Edits to a nanobody against an Actinomadura cold-shock protein

The target is a cold-shock protein from Actinomadura, possibly a single domain of it.

Target sequence: MPAGKVLRFDGIKGRGLITPEEGGAAITVHANDLQGDKYMFRPGAAVSYDIEHGDHGSKAVNVRLLDGDSPAILYALPGEMRDEESTSGDVLSMDEFIQEVTELIIRSMSTLSAEQIMELRTHLARFARSHKWIQE

Starting nanobody, numbered sequentially along the chain: QVKLQQSGGGLVQPGGSLRLSCAASESISSFNVTGWYRQAPGNQRELVATIFDDGDTYYADSVKGRFTISRDNAKNTVYLQMNNLEPGDTAVYYCNLLREGDDDFSDGYWGQGTQVTVSS

Predicted structure:
């Protein structure tokens, strides 16, 4: 059963890459083929998957997190937010991103402490910067 | 279809430097993920470094700060600059160019491999 690690996942495009443990080339995964919340599939997360072969390549399907690498702390947050909406938008500055994400979190998860909001938005900003969704 | 020609490798003393090159037979602009892998005897091939078409990079923890990946679309070439080489870097190095299709299927091409040996 193939295993690997998430190399990168682009939440806006809904696809990412897995580095196979056995040493093959990175293999594509689509968000619809993830088993679980797509935000759990962070860079470095250990996963198992099946391989689907097409005419001109391969992709990973039935992708699931392996135990021990799951970030359980996100499930402990009160007022868990599930955002299935995907919006395409302008490239934001870092300051604009922080402001808009903070407002969204406050409106959506009003029971979070200020410390939790600060920590969460820091992780989101780092993630967005790694994908160049924001300009500095 | 796409041919990759690797060059640059060889024998080097610890602390030395090498630059690996991977030249493609056609334009590399369609490959959105390019990277370097290595395989030491008795081990599985491991990802060393990746550069994406947006310029973002990834490095394995064992090479961070010592290796630099780059790509030159005008020369259709991907590079790996390796500094402060250690005996543990001894391996055959492979470049890989990966193209994601519109249907989320991807295909990739491998270079022929080049030996890097760090003497101890």
């Amino acid at each position: 059963m193939p295993a690997g690690k998430v190399l990168r996942f682009d939440g806006i495009k809904g696809r990412g890459l897995i580095t196979p443990e056995e040493g093959g080339a990175a293999i594509t995964v689509h968000a619809n083929d993830l088993q679980g919340d797509k935000y759990m599939f962070r860079p470095g997360a250990a996963v198992s998957y099946d391989i689907e072969h097409g005419d001109h390549g391969s992709k990973a399907v039935n992708v699931r997190l392996l135990d021990g690498d799951s970030p359980a702390i996100l499930y402990a947050l009160p007022g868990e937010m599930r955002d299935e909406e995907s919006t395409s938008g302008d490239v934001l500055s870092m300051d604009e991103f922080i402001q808009e994400v903070t407002e969204l979190i406050i409106r959506s998860m009003s029971t979070l402490s200020a410390e939790q909001i600060m920590e969460l938005r820091t992780h989101l900003a780092r993630f967005a910067r790694s994908h160049k969704w924001i300009q500095e | 279809q796409v041919k990759l020609q690797q060059s640059g490798g060889g024998l080097v003393q610890p602390g030395g430097s090498l630059r690996l090159s991977c030249a493609a037979s056609e334009s590399i602009s369609s490959f959105n993920v390019t990277g370097w892998y290595r395989q030491a005897p008795g081990n599985q091939r491991e990802l060393v470094a990746t550069i994406f078409d947006d310029g973002d990079t990834y490095y394995a923890d064992s090479v961070k700060g010592r290796f630099t990946i780059s790509r030159d679309n005008a020369k259709n070439t991907v590079y790996l600059q390796m500094n402060n080489l250690e005996p543990g870097d001894t391996a055959v190095y492979y470049c890989n160019l990966l193209r994601e299709g519109d249907d989320d299927f991807s295909d990739g091409y491998w270079g022929q491999g080049t030996q890097v040996t760090v003497s101890s």

Every structure and every effect on binding described here is predicted by computation, and none has been measured.

1. The starting nanobody is the first parent. The edit D107G removes a CDR3 side chain that only grazes the target's H56 and G57. The result is a large predicted loss, and the nanobody can no longer be placed reliably on the target. Such light contacts do not account for this. One possibility is that glycine, with its unusual backbone freedom, loosens the stretch of CDR3 that presents the neighbouring F105 and S106.

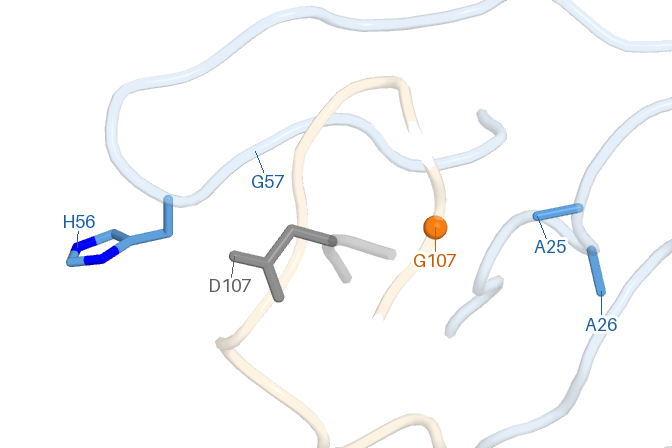
D107G near the target's A25, A26, H56 and G57, with the old side chain in gray, the new residue in orange and target residues in blue. Dashes in these pictures mark polar contacts in a single prediction; only those that persist from model to model count as bonds in the text.

2. The edit F105S replaces a CDR3 phenylalanine that lies against the target's E52, H53, G54, G57, S58 and K59, the strands flanking the turn at H56. This design suffers a large predicted loss. Its binding position is uncertain, so no new contacts can be assigned. The target's glycines leave backbone exposed for a flat ring to rest on, and a small, polar serine probably cannot cover that surface.

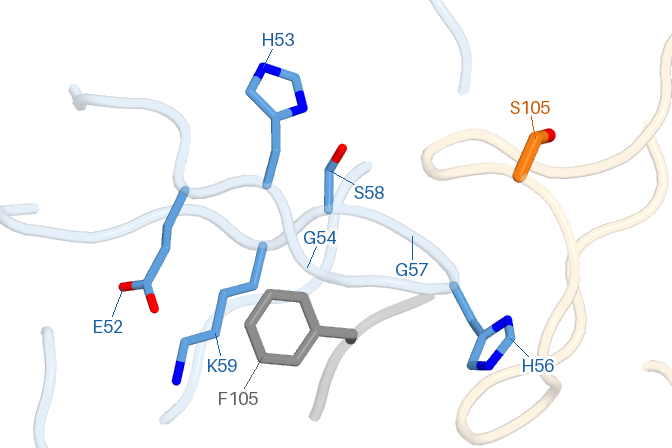
F105S laid onto the parent's pose, beside the target's E52 to G54 and H56 to K59.

3. In CDR2, D56T exchanges an aspartate that forms a salt bridge with the target's R8 for a neutral threonine. Predicted binding is essentially unchanged, and the parent stays. T56 only brushes R8, so the salt bridge appears dispensable, perhaps because the nanobody's D54 also pairs with that arginine.

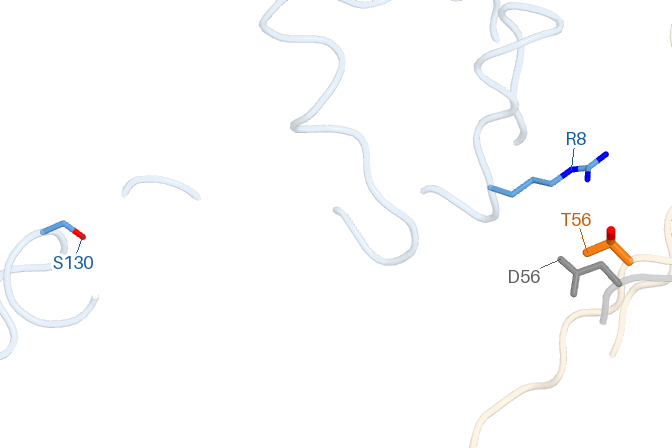
D56T with the target's R8 and S130.

4. With F105P, the ring that covers the target's E52 to G54 and G57 to K59 gives way to proline. A large predicted loss follows, with no dependable model of the complex. Proline is nonpolar, but it lacks the reach and flat face of phenylalanine and restricts the backbone. Nonpolar character alone is apparently not enough here.

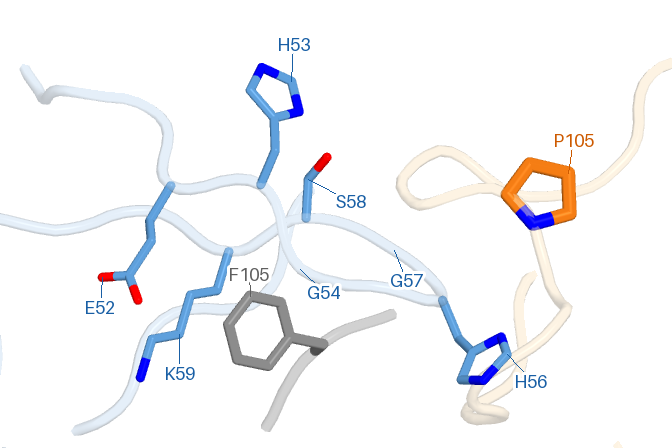
F105P laid onto the parent's pose, with the target's E52 to G54 and H56 to K59.

5. The edit F52Y adds a hydroxyl to the CDR2 ring that rests against the target's strand residues L7, R8 and L17. The outcome is a clear predicted loss, and the docking becomes uncertain. The two leucines and the aliphatic stem of the arginine offer a largely nonpolar surface, where a hydroxyl may find neither room nor a hydrogen-bond partner.

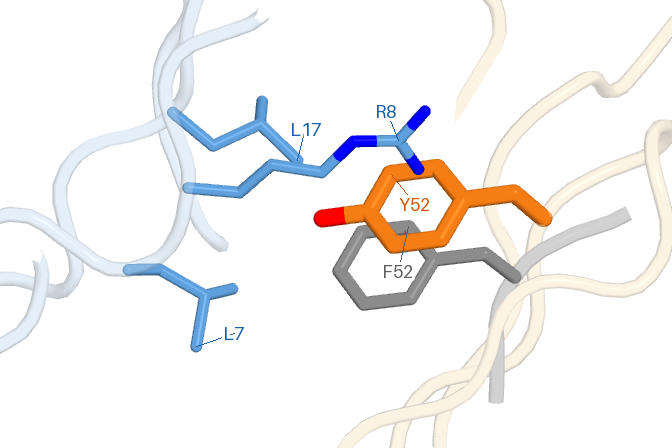
F52Y beside the target's L7, R8 and L17.

6. The design F105E+S106F+D107H rewrites consecutive CDR3 positions. In the parent, F105 covers the target strands around H56, S106 hydrogen-bonds to the target's T28 and to the backbone of S58, and D107 lightly touches H56 and G57. Together the edits give a clear predicted loss, and no trustworthy pose emerges. Replacing the ring with a charge near the target's E52 and crowding position 106 are both plausible causes, but they cannot be separated. Why the loss is smaller than with F105S or F105P alone is unexplained.

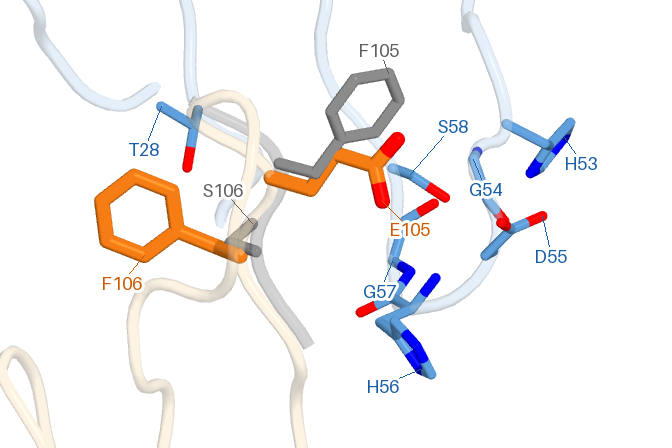
F105E and S106F laid onto the parent's pose, near the target's T28 and H53 to S58.

7. The edit F105Q puts a long, neutral, polar side chain in place of the ring lying across the target's E52 to G54 and G57 to K59. The model predicts a large loss and finds no convincing placement. Glutamine has more reach than serine or proline but fares similarly, which suggests that the broad aromatic face is what this site needs.

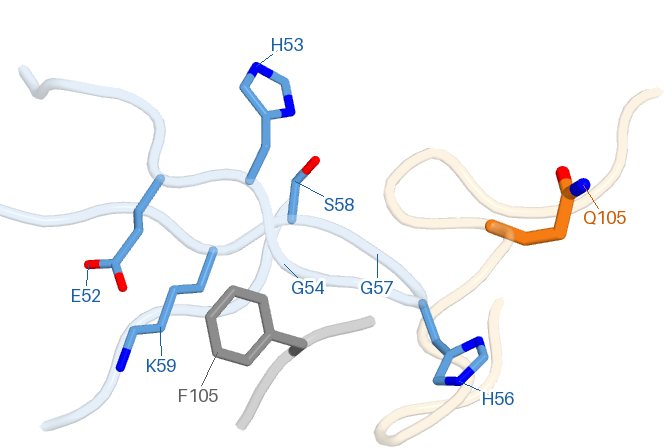
F105Q laid onto the parent's pose, alongside the target's E52 to G54 and H56 to K59.

8. The design D54W+G101Q+D104R alters both CDR2 and CDR3. The parent's D54 forms a salt bridge with the target's R8, the backbone of G101 hydrogen-bonds to R15, and D104 pairs with R15 while leaning on H30. The predicted loss is large, and the new contacts cannot be established. Removing acidic partners from both arginines and adding a positive charge near R15 probably spoils the charge match, although the added bulk could also contribute. No single edit can be blamed.

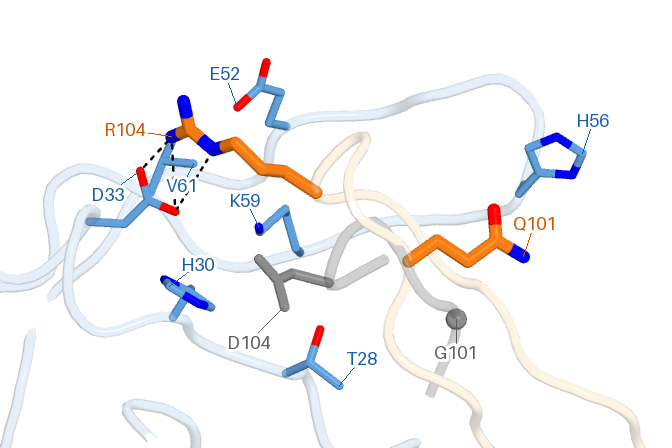
D104R and G101Q among target residues including T28, H30, D33, E52 and K59.

9. In CDR1, V33I lengthens by one carbon a side chain that contacts the target's L17. There is no appreciable predicted gain or loss, and the parent is retained. I33 meets the same leucine, so the extra carbon seems to be accommodated without finding anything more to grip.

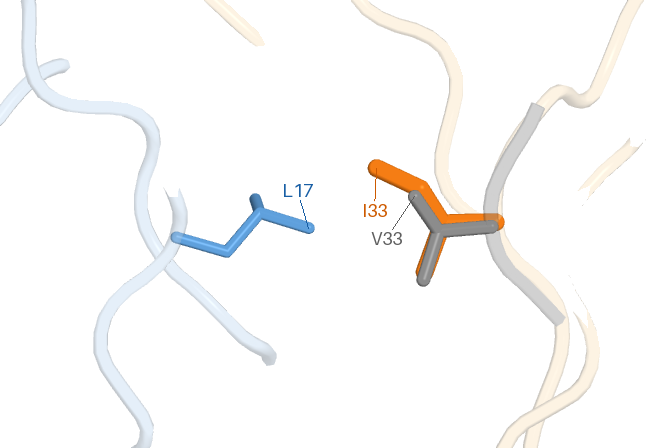
V33I next to the target's L17.

10. The design F52L+Y58K+E100R replaces two CDR2 rings and reverses a charge in CDR3. F52 contacts the target's L7, R8 and L17, Y58 rests on L7, and E100 skims R15, G16, L17 and T28. The combination brings a large predicted loss and leaves the binding position unresolved. It reduces the nonpolar cover over the target's L7 and adds positive charges near an arginine-bearing face. Either change could be responsible.

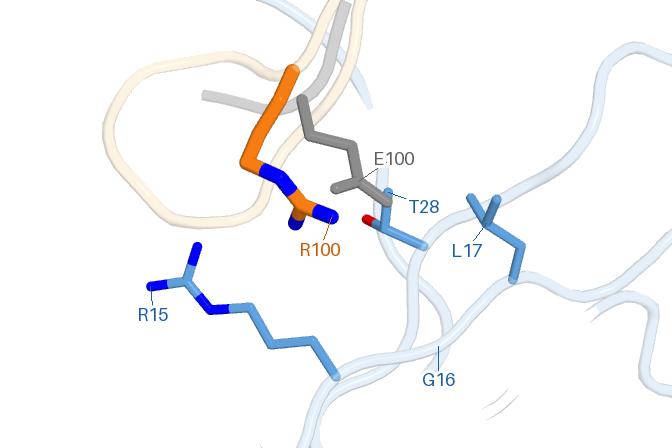
E100R with the target's R15, G16, L17 and T28.

11. The edit D56Q substitutes an amide for the CDR2 carboxylate that pairs with the target's R8. Predicted binding stays about level, and the edit is not carried forward. Q56 forms a hydrogen bond to R8 in place of the salt bridge. Since threonine does as well while hardly reaching the arginine, this position seems to contribute little.

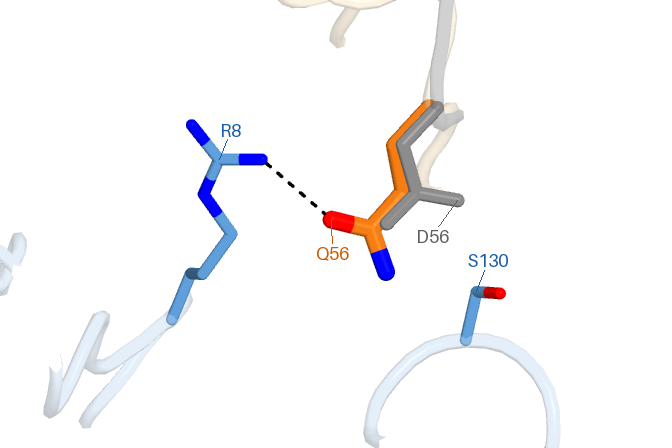
D56Q with the target's R8 and S130.

12. The design V33T+S106A+D107A edits CDR1 and CDR3. V33 contacts the target's L17, S106 hydrogen-bonds to T28 and the S58 backbone, and D107 grazes H56 and G57. This yields a clear predicted gain and becomes the parent. T33 still meets L17, A106 sits against T28 and keeps the backbone-to-backbone hydrogen bond with S58, and A107 remains in light contact with H56 and G57. Elsewhere, the nanobody's R45 gains a backbone hydrogen bond with the target's G24. Its L47 loses touch with the target's T19, L98 with A26, and G101 with R15. The nanobody may simply settle in a better position, but no edit can take the credit alone. Evidently the hydroxyl at 106 is not essential, and the tolerance of alanine at 107 fits the idea that glycine failed through flexibility.

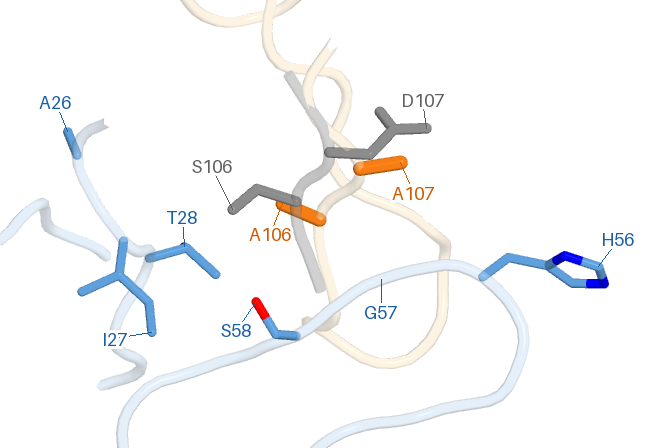
S106A and D107A near the target's A26 to T28 and H56 to S58.

13. The edit G108S adds a small side chain at a CDR3 position with no persistent target contact. A clear predicted gain results, and this design takes over as the parent. S108 lightly touches the target's loop residues A25 and A26, while the nanobody's D56 loses its salt bridge with R8, another sign that this pairing is expendable. The new contact is so slight that the benefit may come instead from steadying CDR3 by replacing a glycine.

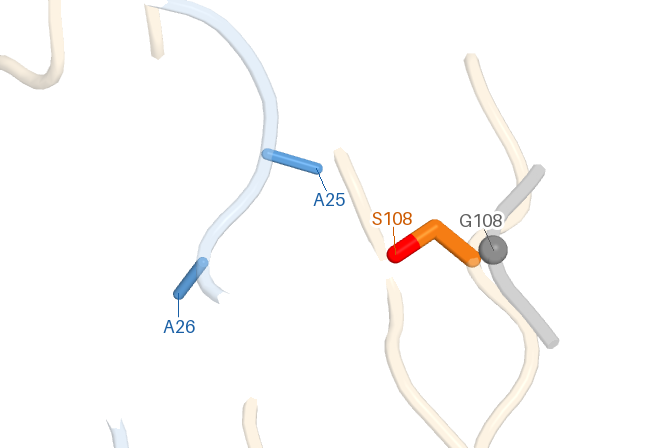
G108S beside the target's A25 and A26.

14. The design F52H+D54Y+L98I changes CDR2 and the base of CDR3. In the parent, F52 rests on the target's L7, R8 and L17, D54 forms a salt bridge with R8, and L98 now contacts L17. The outcome is a large predicted loss. H52 retains only R8, Y54 makes no lasting contact, and I98 meets A26 instead of L17. The backbone bond between the nanobody's R45 and the target's G24 also disappears. The likely cause is a weakened hold on the leucines and R8 together, although the edits are not separated.

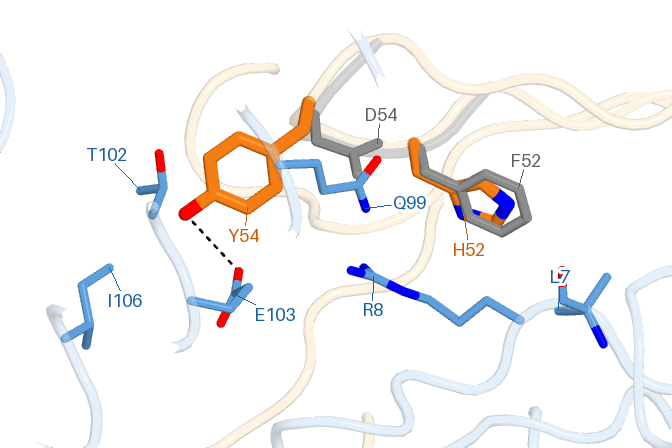
F52H and D54Y, with the parent laid onto the new pose, near the target's L7, R8, Q99, T102, E103 and I106.

15. In CDR1, T34L places a larger, nonpolar side chain at a position that makes no regular contact with the target. The design shows a clear predicted gain and becomes the parent. L34 does not engage the target either, so contacts cannot explain the result. This position usually faces the nanobody's core, where leucine may fill space better and support the binding loops.

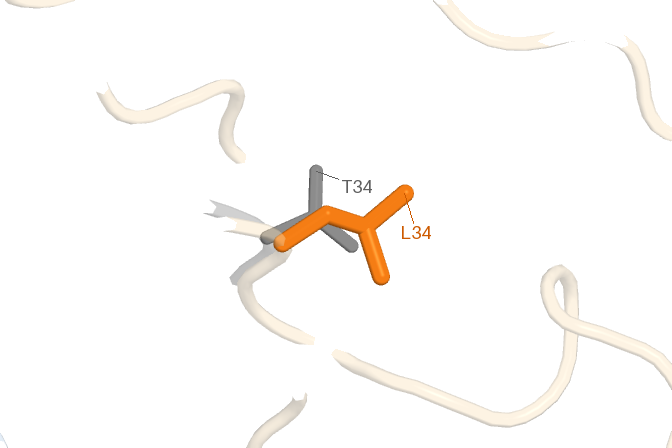
T34L, with no target residue close enough to be drawn.

The best design overall is design 15, which carries V33T+T34L+S106A+D107A+G108S. It shows a large predicted gain over the starting nanobody, although its modelled interface is only moderately confident.

Final sequence: QVKLQQSGGGLVQPGGSLRLSCAASESISSFNTLGWYRQAPGNQRELVATIFDDGDTYYADSVKGRFTISRDNAKNTVYLQMNNLEPGDTAVYYCNLLREGDDDFAASYWGQGTQVTVSS

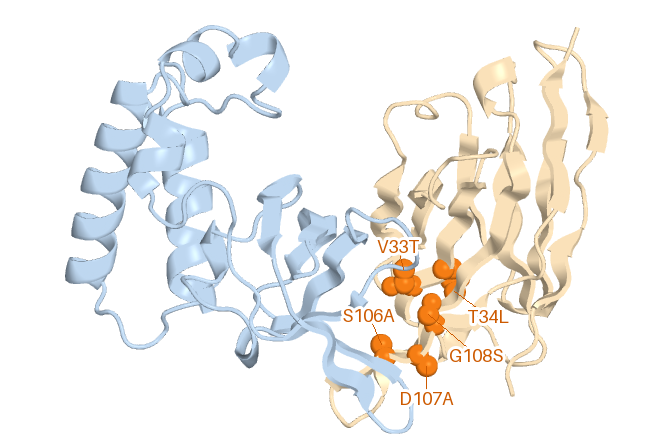
The whole final complex, with the target in pale blue, the nanobody in pale orange and the side chains that differ from the start as orange spheres.

Against this target, the predictions favor two aromatic anchors. The nanobody's F105 covers the target's E52 to G54 and G57 to K59, while F52 covers L7, R8 and L17, with L47 and Y58 also on L7 and T33 on L17. Every design that replaces either phenylalanine shows a predicted loss, even when the only change is to tyrosine at 52.

Around these anchors, the predictions favor acidic side chains facing the target's basic residues. In the final model, the nanobody's D54 pairs with R8, D53 with K13 and E100 with R15, while D104 contacts H30. None of these is tested by a single edit, and the charge at 56 appears optional. The framework residues Y37, Q44, R45 and W110, which are never varied, hold the target's loop from E22 to A26, largely through backbone hydrogen bonds and contact with its small residues.

The predictions also favor small, non-glycine residues at 106 to 108, preserving the backbone bond from 106 to the target's S58, and leucine at 34 behind the interface. They argue against glycine at 107 and, less certainly, against bulk at 54 or 106 and added positive charge near the target's arginines.